Mutating a minibinder against a cupin barrel protein

The target was a Cupin 2 conserved barrel domain-containing protein from Pseudomonadota.

Target sequence: MTTFKNIVLYTDVDGYAKFREADIALPGGSPKAMLSELIPSGGFQVRHSPPGVSSEFHCTTTAQWLVVLSGEMEIGLRDGSTRVFKAGDHFFSNDLVPEGKEFDSTVHGHSSRVLGDAPLTTLFVRTA

The starting design was a helical minibinder of 64 residues: DEEERRAEELLPEAFEAAKEYFPDPKERERAYRQVVRSPKFYEKLKKRATAEEIKDDILEYFFQ

Predicted complex (target, then binder):
């Protein structure tokens, strides 16, 4: 079975943001155009970020896909580890404040920054 | 304190101005609750003079 490796940024049960991999099956279409099931969306936006910008640790406000169109993006986790996404890379961000909890600025969220001297262009695709 | 009072008055205006970037009311509520629970970021917002400046900070906080 052909699958698409989905990189997922999520809030773990301990409150810390982490990455995991999940497979999306491509069971449909044809041998020359294998397709996943249709995944509904609530629309998309393009973001342009100049070099040198970065964020504080924060949670997303809605679950969304990010696709890097150009430039390089670094996501930082609370343990100091990082992951870099370049043109053609994606991840699904489901790092929301857990239901029934308040944002804790010492535990929750992830950070981001633009790497290198090139601007970053990203496509955000909101879930339905 | 005067900065705190001003931030409390301007923050709702800033989210109204940012409304198109948080189209779901639940999303806006989550964003608001996160902002007021982000001490370092909130201290930055307390120094702003206008809702427009705060709106820009909010967008940078969530979309960077």
């Amino acid at each position: 079975m052909t699958t698409f490796k989905n990189i997922v940024l999520y809030t773990d049960v301990d409150g810390y943001a982490k990455f995991r991999e999940a497979d999306i099956a491509l069971p449909g279409g044809s041998p020359k155009a294998m397709l996943s099931e249709l995944i509904p969306s609530g629309g998309f936006q393009v973001r342009h970020s100049p070099p040198g910008v970065s964020s504080e640790f924060h949670c997303t406000t809605t679950a969304q896909w990010l696709v890097v169109l150009s430039g390089e993006m670094e996501i930082g986790l609370r343990d100091g580890s990082t992951r870099v996404f370049k043109a053609g890379d994606h991840f699904f961000s489901n790092d929301l404040v857990p239901e029934g909890k308040e944002f804790d600025s010492t535990v929750h969220g992830h950070s981001s920054r633009v790497l290198g001297d090139a601007p970053l262009t990203t496509l955000f695709v909101r879930t339905a | 304190d005067e900065e705190e009072r001003r931030a409390e008055e301007l923050l709702p205006e800033a989210f109204e101005a940012a409304k198109e970037y948080f189209p779901d009311p639940k999303e806006r509520e989550r964003a608001y609750r996160q902002v007021v629970r982000s001490p370092k970021f909130y201290e930055k917002l307390k120094k702003r003079a206008t809702a427009e400046e705060i709106k820009d900070d909010i967008l940078e906080y969530f979309f960077q």

The site on the target combined strands and loops. The strands supplied the basic Arg47 and Arg126 and nonpolar residues such as Met73, Leu120 and Phe124, while the loops included Val53 to Thr62, Glu102 and Phe103. No affinity measurements underlie this account; its structures and outcomes are all computed predictions. Each trial mutated the running best, initially the starting design, and only improvements were carried forward.

1. Under Tyr61 to Phe, Phe63 to Met and Gln64 to Phe, predicted affinity went up, and the variant became the running best. In the binder's tail, Gln64 had rested on target Val53 and Ser55, whereas Phe64 lay among Leu66, Met73, Leu120 and Phe124. Position 63 moved from target Phe124 toward Val53 and Ser54, and Phe61 stayed against target Glu56 and His58. Burying a ring in a nonpolar pocket plausibly helped, although no mutation was tested alone.

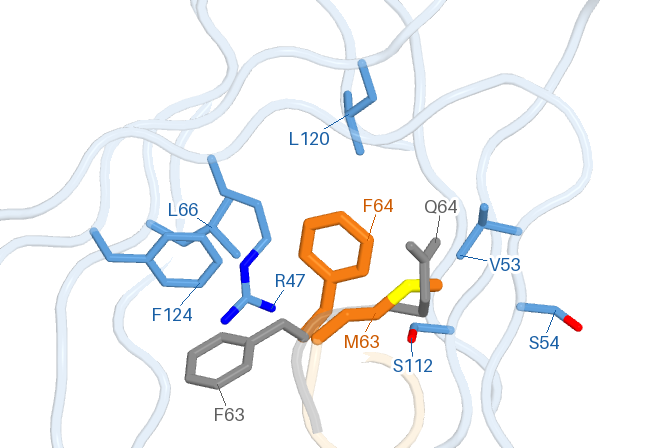
Gln64 to Phe and Phe63 to Met, with the old binder laid onto the new pose, old side chains gray, new ones orange, and target residues including Val53, Leu120 and Phe124 blue. In every panel, a dashed line is a polar contact in that particular model; the description keeps to bonds found in a majority of the models.

2. The verdict on Arg30 to Lys and Gln34 to Tyr was greatly reduced predicted binding. From helix 2, Arg30 and Gln34 had hydrogen-bonded to the target backbone at Thr61 and Cys59, respectively. The variant could not be placed reliably on the target. Shorter lysine or bulkier tyrosine may have disrupted those bonds.

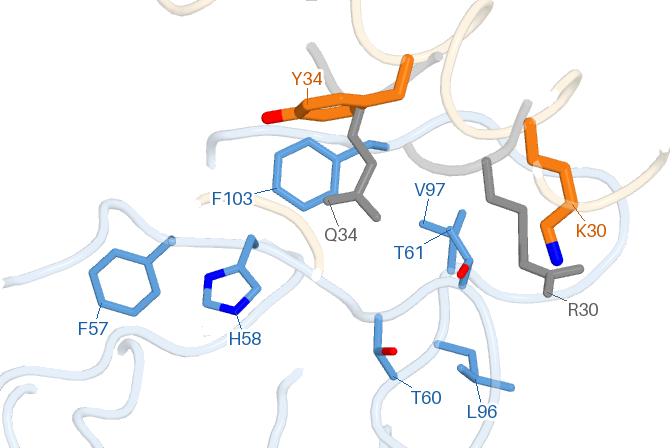
Gln34 to Tyr and Arg30 to Lys, with target Thr61, Val97 and Phe103.

3. Introducing Lys40 to Ala and Phe61 to Pro sharply lowered modelled affinity. Ala40 touched target Glu56, which Lys40 had only grazed, but Pro61 exchanged the ring's contacts with target Glu56 and His58 for Ser55. Proline also lacks an amide hydrogen and may have destabilized helix 4. New salt bridges elsewhere did not compensate.

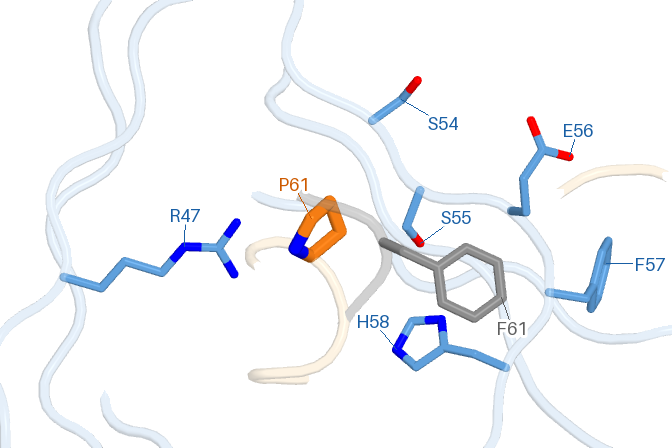
Phe61 to Pro beside target Ser55, Glu56 and His58.

4. Once Arg37 to His and Glu60 to Gln were made, the running best was roughly matched in predicted binding, and it stayed in place. His37 still lay against target Glu102 and Phe103 but lacked arginine's salt bridge to Glu102. Gln60 traded contact with target Val53 for a hydrogen bond to the Ser54 backbone. These changes were either minor or offsetting.

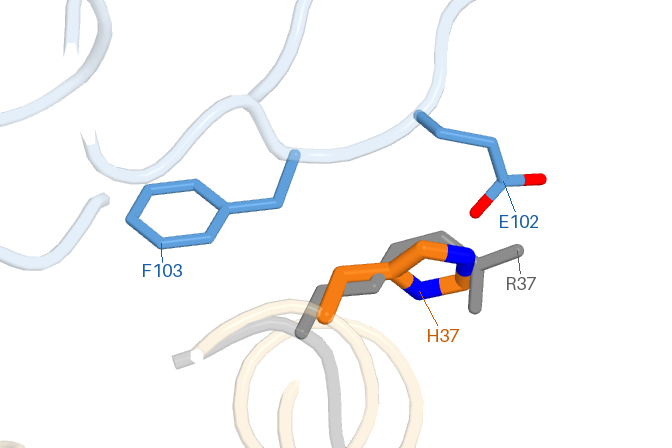
Arg37 to His beside target Glu102 and Phe103.

5. Arg37 to Leu with Phe62 to Tyr gave what was computed to be a worse binder. Leu37 kept its packing but could not pair with the charge of target Glu102. Tyr62 stayed on target His58 and Thr61 and added a backbone hydrogen bond to Arg47, while binder Glu20 and Tyr21 lost their hold on target Gln45 and Arg47. Either mutation could have been responsible.

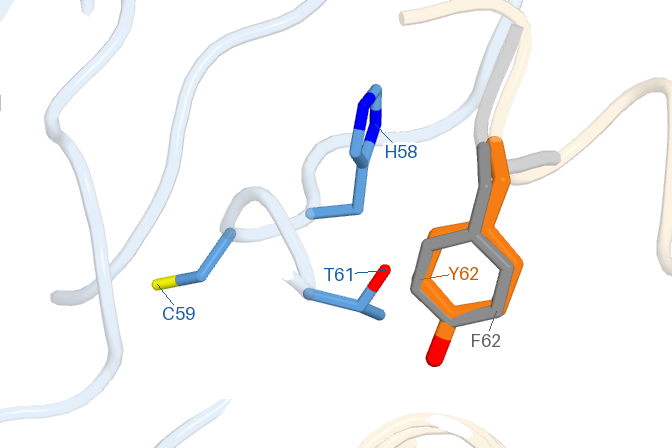
Phe62 to Tyr with target His58, Cys59 and Thr61.

6. With Arg30 to Tyr and Pro39 to Ile in place, the binder was predicted to fall far short of the running best. No dependable bound arrangement emerged. Tyrosine may have failed to reproduce arginine's bond to the target Thr61 backbone. Pro39 had only brushed target Ser105, but it might have helped shape helix 3.

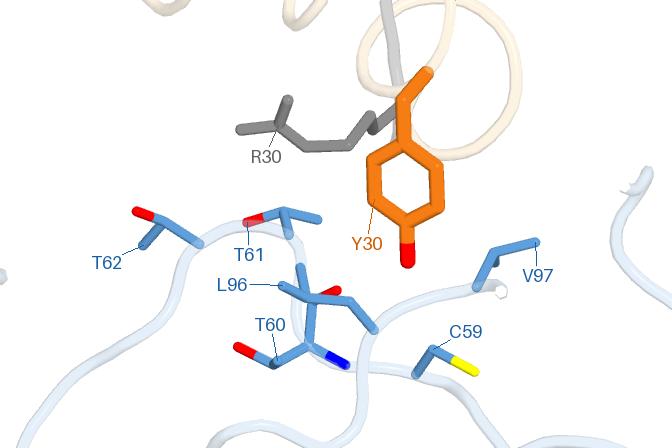
Arg30 to Tyr, with the variant laid onto the earlier design's pose, near target Thr61, Leu96 and Val97.

7. Under Pro39 to Ala, Phe61 to Lys and Phe64 to Asn, expected affinity went down. Asn64 retained the backbone hydrogen bond to target His110 but no longer reached Leu120 or Phe124, suggesting that a small polar amide filled the pocket poorly. Lys61 bonded to the target Phe57 backbone but left Glu56, and Ala39 made no lasting contact.

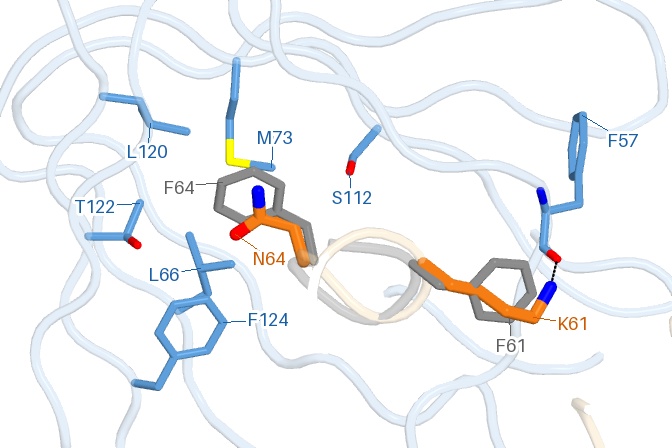
Phe64 to Asn and Phe61 to Lys, with target Phe57, Met73, Leu120 and Phe124.

8. The verdict on Glu27 to Asn and Arg37 to Lys was reduced predicted binding. Glu27, in helix 2, had formed a salt bridge with target Arg126 and a hydrogen bond to Thr61; the shorter, neutral asparagine scarcely reached either. Lys37 preserved the bridge to target Glu102, although binder Arg33 lost its own. Removing the acid seemed the likelier cause.

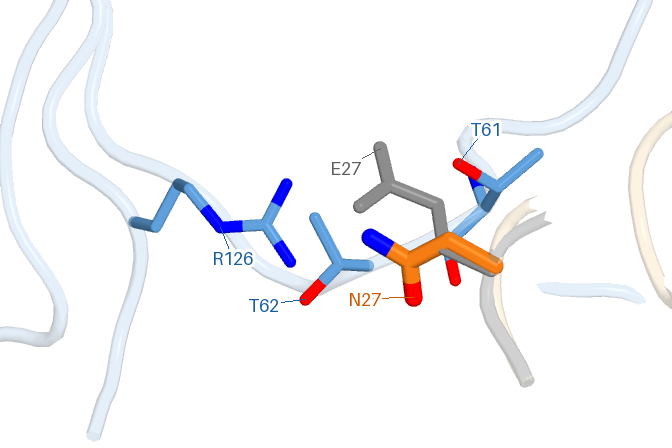
Glu27 to Asn with target Thr61, Thr62 and Arg126.

9. Introducing Ser38 to His and Phe41 to Val raised modelled affinity, and both were carried forward. In the loop after helix 2, Ser38 had only skimmed target Phe103 and Ser105, whereas the larger histidine settled against both and against Glu56. In helix 3, Val41 now packed against target Glu56, and Lys40 formed a salt bridge with it. Together, the mutations apparently improved the fit to the target loops.

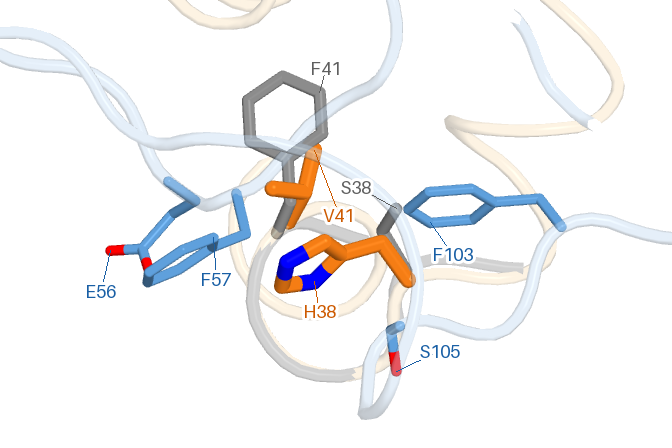
Ser38 to His and Phe41 to Val, with target Glu56, Phe103 and Ser105.

10. Once Gln34 to Tyr, Lys40 to Arg and Glu60 to Ser were made, the running best remained by far the better predicted binder. The variant's position on the target was uncertain. Glu60 had been peripheral, whereas Lys40 had paired with target Glu56, and Gln34 had fitted against Cys59, Val97 and Phe103. As in trial 2, crowding by Tyr34 was a plausible cause.

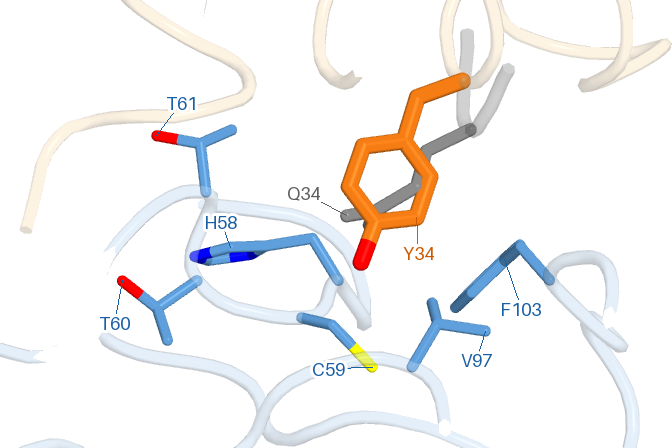
Gln34 to Tyr with target Cys59, Val97 and Phe103.

11. Tyr21 to Phe with Met63 to Glu was computed to be roughly neutral, and neither was kept. In helix 1, Phe21 lost tyrosine's hydrogen bond and packing with target Arg47 but made a backbone hydrogen bond to Arg126. Glu63 stayed against target Val53 and exchanged contact with Ser54 for a hydrogen bond to Ser49. Gains and losses may have balanced.

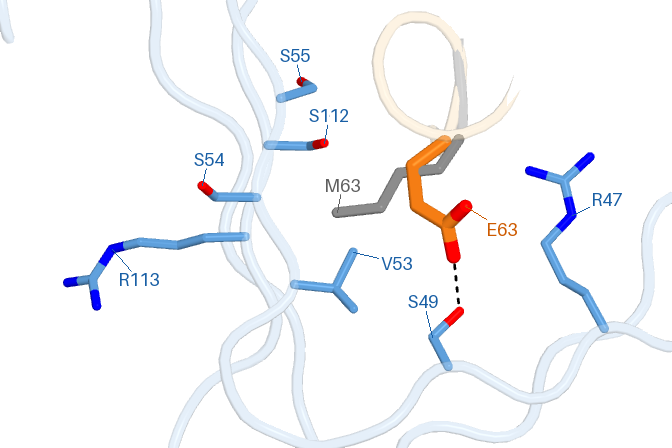
Met63 to Glu with target Arg47, Ser49, Val53 and Ser54.

12. With Pro23 to Trp, Gln34 to Tyr and Glu60 to Gln in place, the binder was predicted to underperform the running best badly. No trustworthy complex was obtained, so the fate of Pro23's contact with target Arg126 was unknown. Every Tyr34 variant had behaved this way, suggesting a need for glutamine's slimmer shape and its bond to the target Cys59 backbone, although that mutation was never isolated.

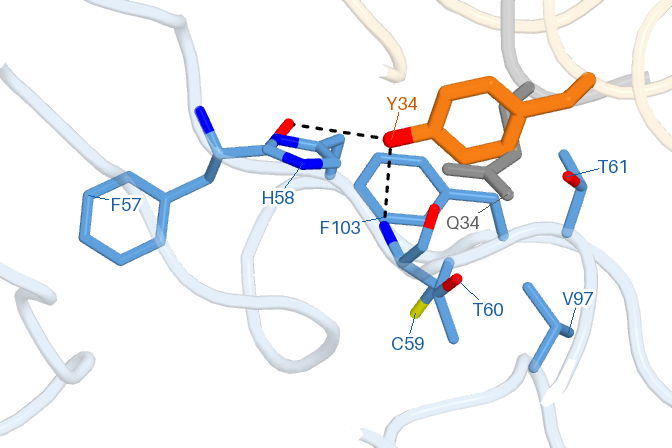
Gln34 to Tyr beside target His58, Cys59 and Phe103.

13. Under Pro23 to Trp, His38 to Asn and Phe61 to Ser, expected affinity fell. Trp23 added contact with target Gln45. Asn38 bonded to the target Phe57 backbone but let go of Glu56 and Ser105, and Ser61 kept only its backbone hydrogen bond to target His58. Losing the packing of both rings probably outweighed the gains.

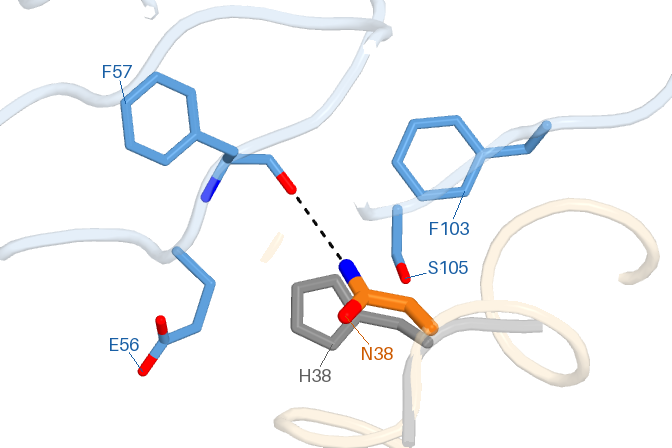
His38 to Asn with target Glu56, Phe57, Phe103 and Ser105.

14. The verdict on Tyr21 to Phe and Phe64 to His was weaker predicted binding. Phe64 had occupied the pocket lined by target Met73, Val114, Leu120 and Phe124; His64 lay outside it, just grazing Arg47. Phe21 behaved as in the neutral trial 11, so the likelier explanation was that the more polar imidazole ring suited the pocket poorly.

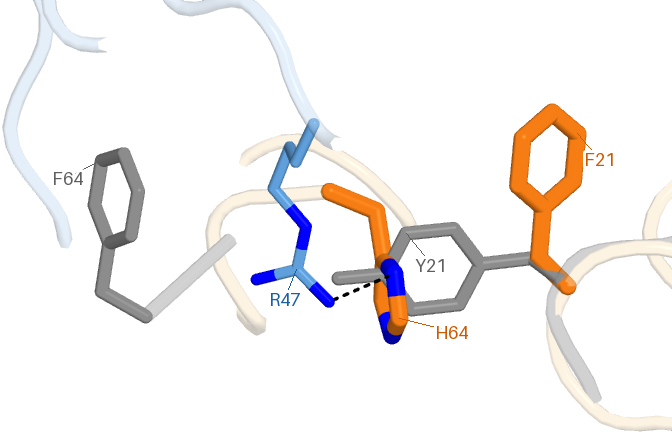
Phe64 to His and Tyr21 to Phe, with the old binder laid onto the new pose, near target Arg47.

15. Introducing Tyr21 to Phe and Met63 to Leu raised modelled affinity and gave a new running best. Phe21 rested against target Arg47 without tyrosine's hydrogen bond, and Leu63 reproduced methionine's contacts with target Arg47, Val53 and Ser54. The contacts did not explain the gain. However, this variant differed from that of trial 11 only at position 63, so leucine was favored over glutamate there.

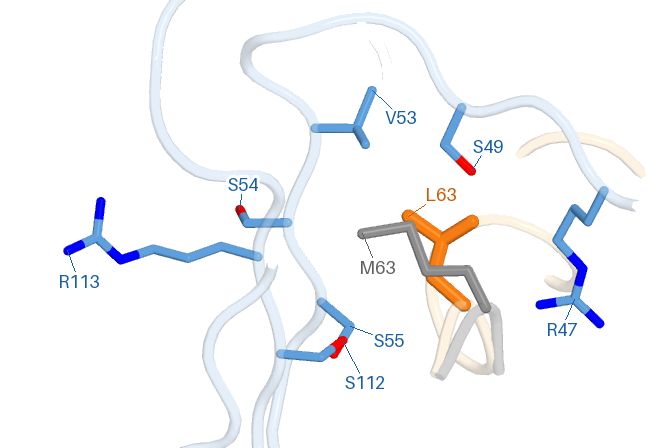
Met63 to Leu with target Arg47, Val53 and Ser54.

16. Once Pro39 to Gly and Leu63 to Phe were made, the running best remained much the stronger predicted binder. Phe63 kept the backbone hydrogen bond to target Arg47 but lost Val53 and Ser54, and binder Phe21 separated from Arg47. The new ring may have been too bulky, while Gly39, which made no stable contact, may have loosened helix 3.

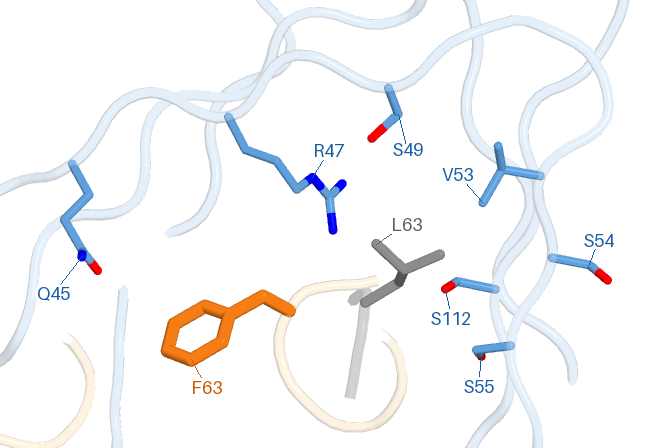
Leu63 to Phe with target Gln45, Arg47, Val53 and Ser54.

17. Arg37 to Asn, Ile54 to Val and Glu60 to Gln were together computed to be about neutral and were not retained. Asn37 gave up most of arginine's contact with target Glu102 and Phe103, Gln60 bonded to the target Ser54 backbone, and binder position 54 made no steady contact before or after. As in trial 4, Arg37 seemed replaceable, at least alongside Gln60.

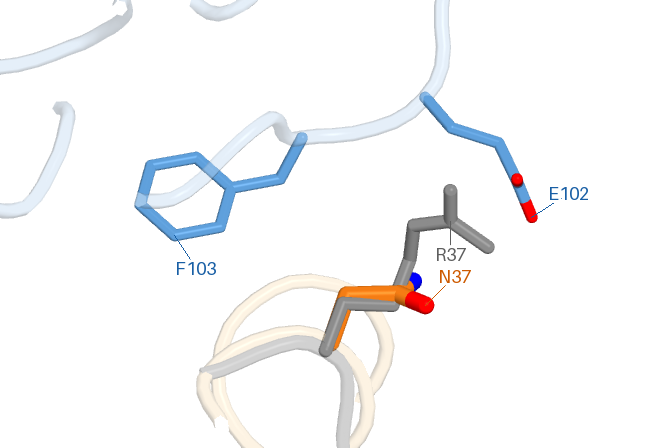
Arg37 to Asn beside target Glu102 and Phe103.

18. With Phe21 to Glu and Phe61 to Asn in place, the binder was predicted to trail the running best by a wide margin. Despite its complementary charge, Glu21 left target Arg47 and only brushed Gln45 and Arg126. Asn61 kept the backbone hydrogen bond to target His58 but lost the packing along Glu56 to His58. Polar groups apparently could not replace these aromatic surfaces.

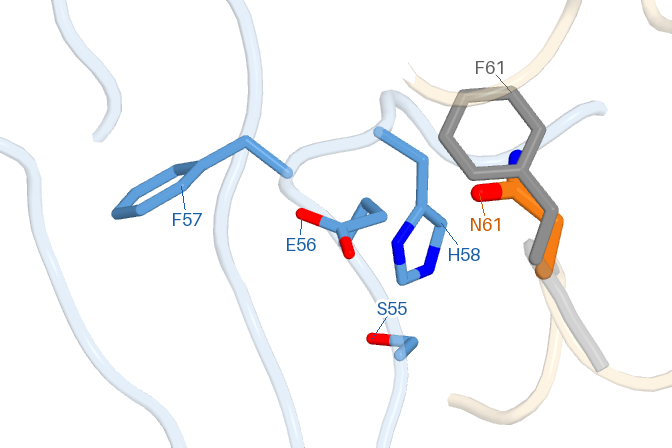
Phe61 to Asn with target Glu56, Phe57 and His58.

The overall best design came from trial 15 and was predicted to bind far better than the start, with a confidently modelled interface. It carried Tyr21 to Phe, Ser38 to His, Phe41 to Val, Tyr61 to Phe, Phe63 to Leu and Gln64 to Phe.

Final sequence: DEEERRAEELLPEAFEAAKEFFPDPKERERAYRQVVRHPKVYEKLKKRATAEEIKDDILEFFLF

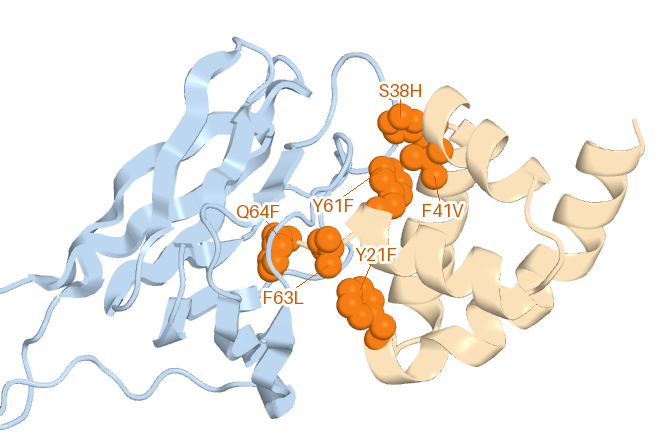
The whole final complex, with the target pale blue, the binder pale orange and side chains that differ from the start as orange spheres.

Because mutations came in groups, preferences at single positions remained largely inferences. The predictions favored a hydrophobic C-terminus on the binder: Phe64 in the target's nonpolar pocket, Leu63 against Val53 and Ser54, Phe62 on His58 and Thr61, and Phe61 along Glu56 to His58. Binder Phe21 supplied a further ring against target Arg47.

Elsewhere they favored well-placed polar groups. Binder Arg30 and Gln34 bonded to the target backbone, and Glu27, Arg33 and Lys40 paired with target Arg126, Glu102 and Glu56, respectively. Binder His38 and the compact Val41 fitted against the target loops, while positions 37 and 60 tolerated some change.

The predictions disfavored designs with tyrosine at binder position 34, nonaromatic residues at 61, polar residues at 64, or replacements of Glu27, Arg30 or Pro39. The variant that restored Phe63 beside Phe64 also fared poorly. Designs that gained hydrogen bonds while surrendering aromatic packing at 61 or 64 were consistently predicted to bind less well.